The anti-sigma factor antagonist, a bacterial protein, poses a mixed chemical problem. Its helices present a greasy patch of leucine, methionine, valine and phenylalanine, bordered by arginines and lysines, so a binder has to cover a nonpolar surface while living beside positive charge. None of these binders has been made or tested, and all structures and binding outcomes are computed.

The target sequence is: MDIKITEQNGGYTAIFEGRLDTPAAVKAQQDIAPLLEHADKAITLDCTKLEYISSSGLRLFLTLRKEAAAKGGKVVIENINDEIKKVFMMTGFFNLFEIK

The starting design, a 94-residue minibinder, is: SNYLKGADSPEEKYALIILALIDKLQENKKLSKKEKKKLIKKFFSQAQSGEPDLDFLKFVFGDELALEFYNVMKKHPYKFSEEHIENAIKYVLQ

At the outset, the binder's first helix sets Ala15, Leu16 and Leu19 against the patch, while Tyr91 on its fifth helix covers target Val87 and Met90. Each step applies one or more swaps to the running best, initially this design.

With I18Q, the binder likely ranks alongside the running best. Binder Ile18, in the first helix, only grazes target Met90 and Thr91, whereas glutamine hydrogen-bonds to the Thr91 backbone. That bond may just repay the cost of taking an amide out of water. The swap is not kept.

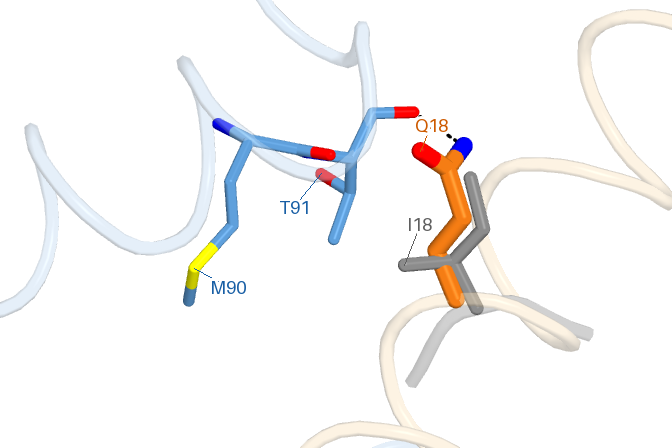
I18Q beside target Met90 and Thr91, with the old side chain gray, the new one orange and target residues blue. Throughout, dashed lines are the polar contacts of just the one model drawn; the description keeps to bonds found in a majority of the models.

Under I22L, predicted binding stays put. Either side chain rests on target Met90 from the first helix, suggesting that branching matters little here. Binder Asn87 also reaches that methionine, without evident benefit, and isoleucine stays.

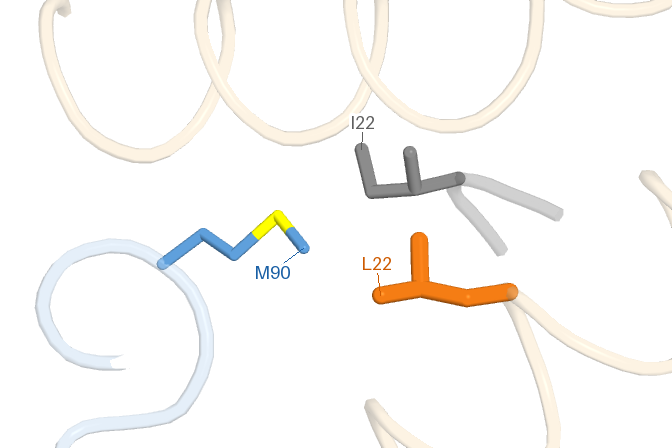
I22L beside target Met90.

In the A15K, I18L, H84Y variant, the modelled interaction is weakened. Binder Ala15 normally tucks against target Thr91 and Phe93, with binder Ile18 and His84 near target Met90, but the variant has no reliable placement. Lysine may be too long and charged for the alanine's niche, though the swaps are not separated.

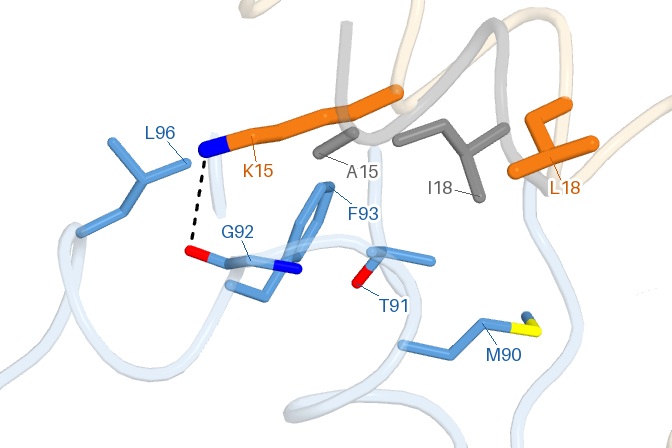
A15K and I18L near target Met90, Thr91 and Phe93.

Owing to Y91I, the complex is expected to weaken. The binder's tyrosine spreads across target Glu83, Lys86, Val87 and Met90, and with isoleucine the docking becomes uncertain. A short, branched side chain probably cannot replace the broad ring.

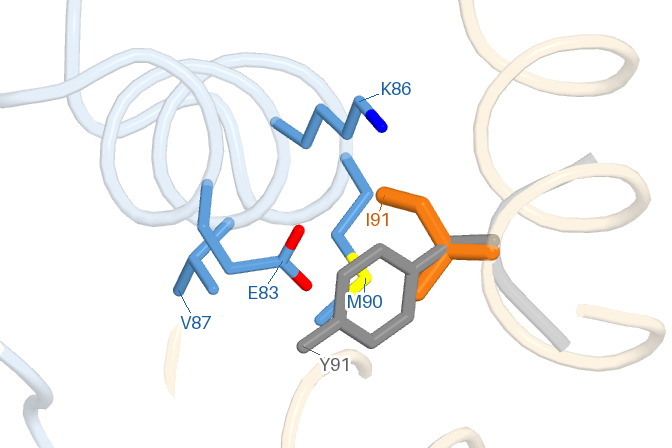
Y91I laid onto the earlier pose, with target Glu83, Lys86, Val87 and Met90.

Versus the running best, the L16R, D23A, A88S variant is probably the weaker binder. It replaces nonpolar contacts, binder Leu16 on target Leu62 and binder Ala88 on target Met90, and removes an acid close to target Ser55. No dependable structure emerges to show which change matters.

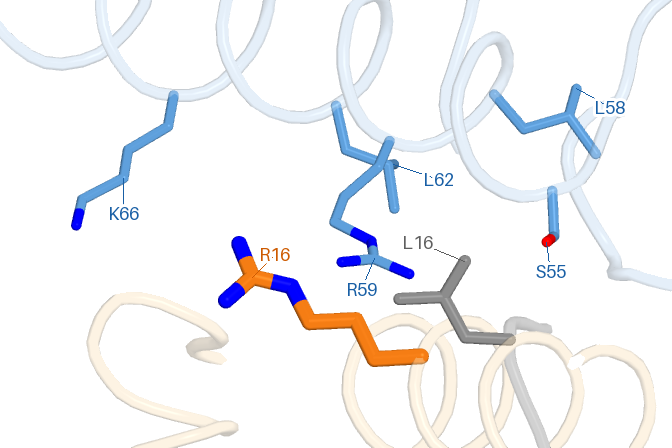
L16R near target Arg59, Leu62 and Lys66.

For Y3Q, A15Y and Y91Q together, the prediction is weaker binding. The binder gives up the loop ring lying on target Arg59 and the helical ring over target Met90, while adding bulk beside target Phe93. Any of these could account for its unsettled placement.

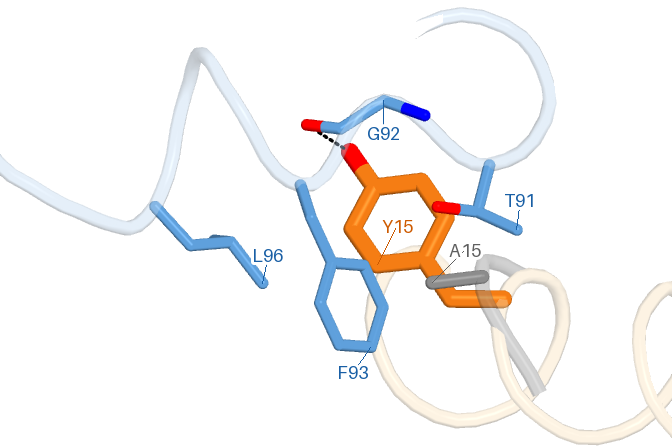
A15Y near target Thr91, Phe93 and Leu96.

With Y3F, L16K and V72F, the binder likely ranks level with the running best. Binder Phe3 only brushes target Arg59, Lys16 sits near the like charge of target Lys66, and position 72 makes no steady contact. Binder Ala15 loses its packing, but Asp23 gains a salt bridge to target Arg59, so gains may offset losses. None of the swaps is kept.

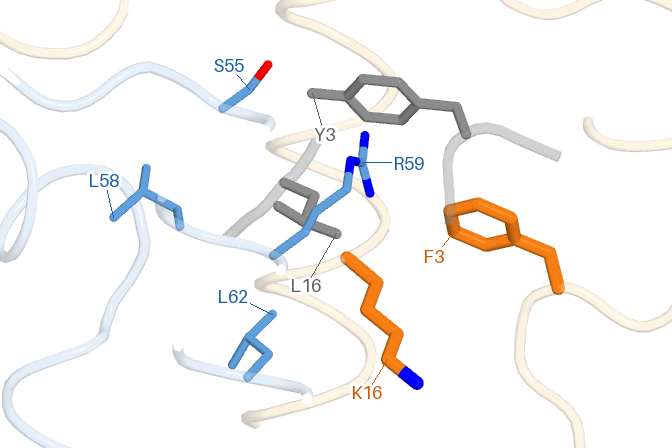
L16K and Y3F near target Arg59 and Leu62.

After Y3F, K30S and H84E, computed binding holds steady. Binder Phe3 keeps the backbone hydrogen bond to target Arg59, which needs no tyrosine hydroxyl. Glu84 on the binder merely skims target Met89 and Met90, and loop position 30 has no lasting contact. The starting design remains the running best.

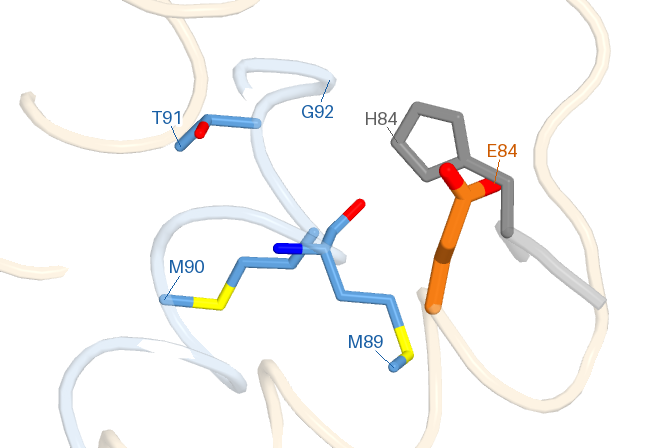
H84E near target Met89 and Met90.

In the Y3D, E11F, L19N variant, the predicted interaction is weakened. The original binder residues lie on target Arg59, Leu96 and Leu58 respectively, and their replacements cannot be placed with confidence. A polar amide at position 19 seems ill suited to the greasy patch, but losing the ring at position 3 may matter as much.

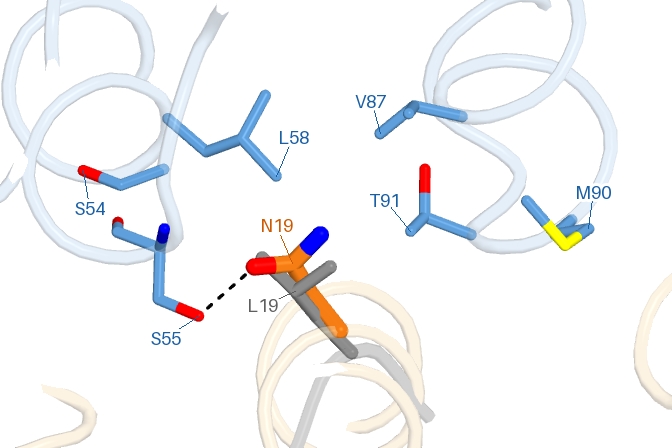
L19N near target Ser55, Leu58 and Thr91.

With E11W, A15L and D23H combined, the modelled complex weakens. All three enlarge first-helix side chains, near target Leu96, Phe93 and Ser55 respectively, and no clear binding mode remains. Every enlargement of binder Ala15 so far accompanies a loss, which suggests crowding without proving it.

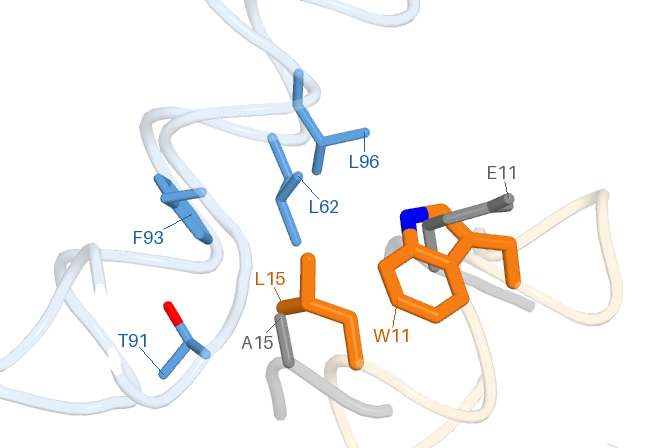
A15L and E11W near target Phe93 and Leu96.

Versus the running best, the L19W variant is probably a far stronger binder. Leucine touches target Ser55, Leu58 and Thr91; tryptophan keeps these and extends to Ile53, Ser54, Val87 and Met90. The large indole appears to fill space between the target's helices that leucine leaves open. Binder His84 also gains a hydrogen bond to the backbone of target Gly92, while binder Ala15 leaves target Phe93. This variant becomes the running best.

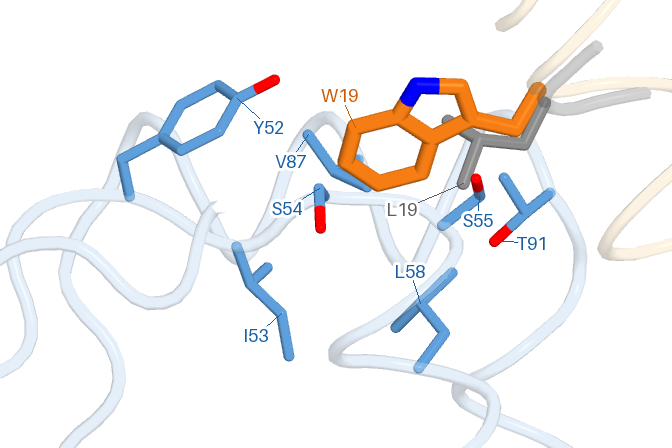
L19W among target Ile53, Ser54, Leu58 and Val87.

For Y3T, the prediction is much weaker binding. Binder Tyr3 now lies against target Ser55 and hydrogen-bonds to it, alongside its backbone bond to target Arg59. Threonine leaves the docking unresolved. Since earlier variants tolerate phenylalanine, the ring's size and reach probably matter more than a hydroxyl.

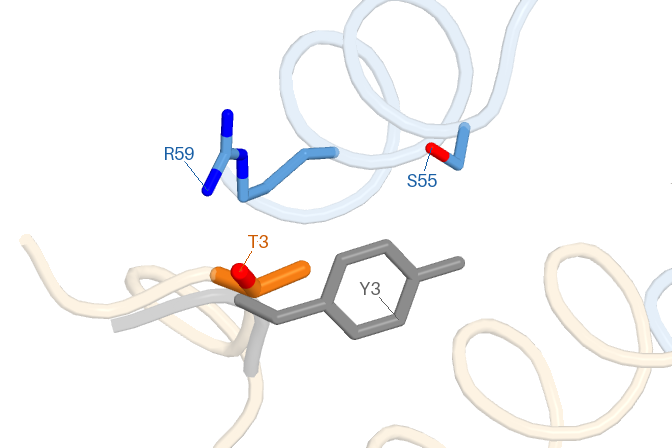
Y3T beside target Ser55 and Arg59.

With W19L, L39I and H84D, the binder likely ranks far above the running best, and all three swaps carry forward. The pose shifts: binder Leu19 gives up the tryptophan's wide footprint to sit on target Ser55, Leu58 and Arg59, and binder Tyr3 moves onto that arginine. Binder Asp84 stays on target Met90 without the histidine's hydrogen bonds, while Ile39, in the second helix, has no steady target contact.

These contacts do not explain the gain. Because leucine simply restores the starting residue, the advantage over the starting design lies with L39I, H84D or both.

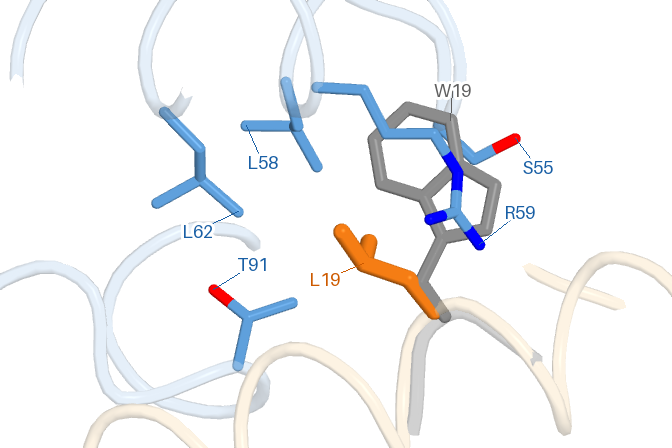
W19L with the old binder laid onto the new pose, near target Ser55, Leu58 and Arg59.

Under E12Q, L19F and Q94H, predicted binding falls sharply. The swaps remove the charge that pairs binder Glu12 with target Arg65, enlarge the residue on target Leu58, and replace a glutamine hydrogen-bonded to target Tyr52. Without a trustworthy structure, the loss cannot be assigned among them.

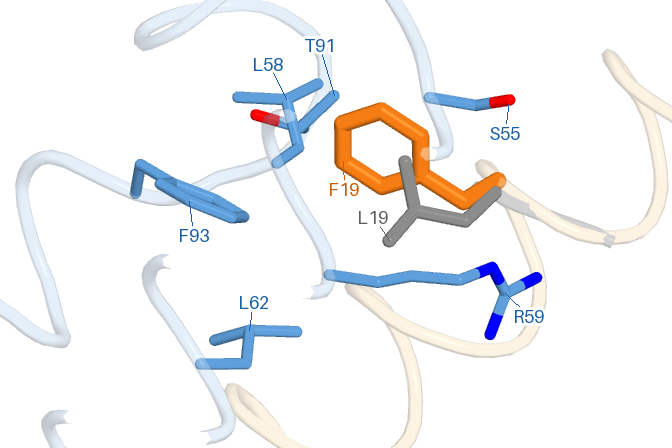
L19F laid onto the earlier pose, near target Ser55, Leu58 and Arg59.

In the E11H, F80H, A88I variant, the computed interaction is preserved. Binder position 11 still leans on target Asn95, and loop position 80 still grazes target Met90. Isoleucine packs more fully on that methionine, perhaps balancing the lost hydrogen bond from binder Tyr78 to target Asn95. The swaps are set aside.

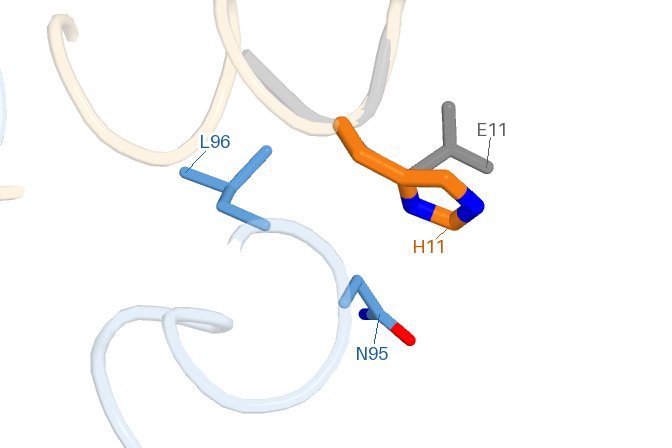
E11H beside target Asn95 and Leu96.

Following E12N, the complex is expected to hold as before. The shorter, neutral side chain loses the salt bridge to target Arg65, but binder Asp8 takes up that pairing, which may compensate. The running best keeps its glutamate.

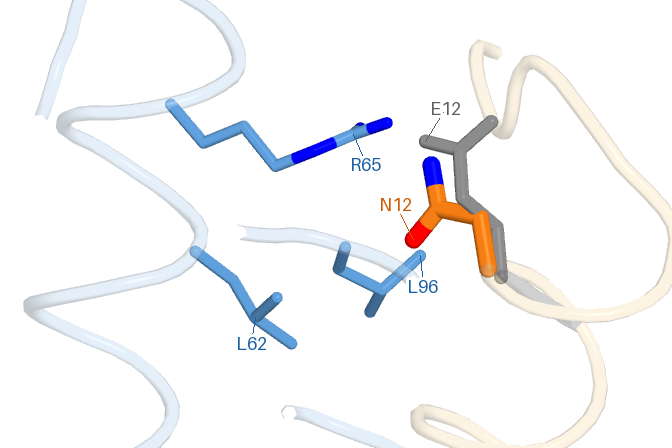
E12N near target Leu62, Arg65 and Leu96.

Versus the running best, the Y91F variant is probably an equally good binder. Phenylalanine keeps the packing on target Tyr52, Ser54, Val87 and Met90 but loses hydrogen bonds to the backbone of target Ile53 and Ser55. Taken with Y91I, this points to the ring as the main contribution, though new packing by binder Ile18 and Asn87 may help. Tyrosine stays.

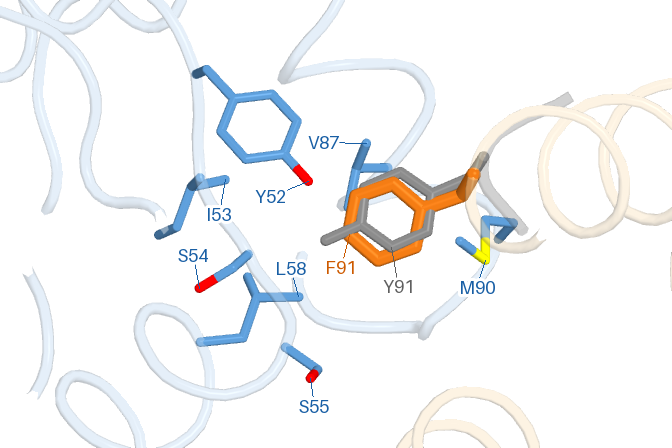
Y91F among target Tyr52, Ser54, Val87 and Met90.

For E12P, the prediction is far weaker binding. The acid facing target Arg65 is gone, and the binder finds no convincing placement. Asparagine is tolerated here, so lost charge alone is an unlikely cause; proline, lacking a backbone amide hydrogen, probably distorts the first helix.

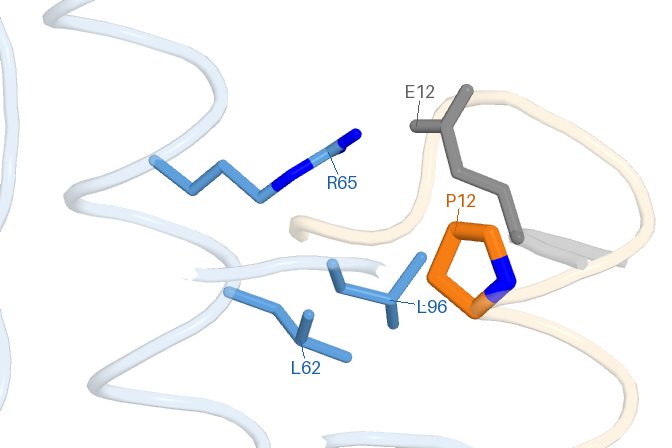
E12P near target Leu62, Arg65 and Leu96.

The best design overall comes from the W19L, L39I, H84D step. It differs from the start only by L39I and H84D, and is predicted to bind far better, with a confidently modelled interface.

Its sequence is: SNYLKGADSPEEKYALIILALIDKLQENKKLSKKEKKKIIKKFFSQAQSGEPDLDFLKFVFGDELALEFYNVMKKHPYKFSEEDIENAIKYVLQ

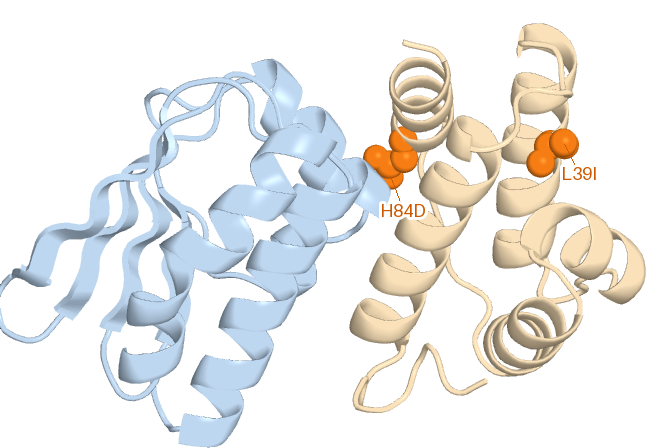
The final complex, with the target pale blue, the binder pale orange and side chains that differ from the start as orange spheres.

For this target, the predictions favor an unbroken first helix with a small residue at binder position 15 and nonpolar packing at 16 and 19. Tryptophan at 19 helps greatly in the starting background, while leucine serves in the best design alongside Ile39 and Asp84. They also favor aromatic rings at binder positions 3 and 91, against target Arg59 and Met90 respectively. At the rim, binder Glu12 and Asp23 pair with target Arg65 and Arg59, although the first of these acids appears replaceable. The changes to avoid are proline at 12 and smaller, nonaromatic residues at 3 or 91, and, on the weaker evidence of combined swaps, bulk at 15 or a polar residue at 19.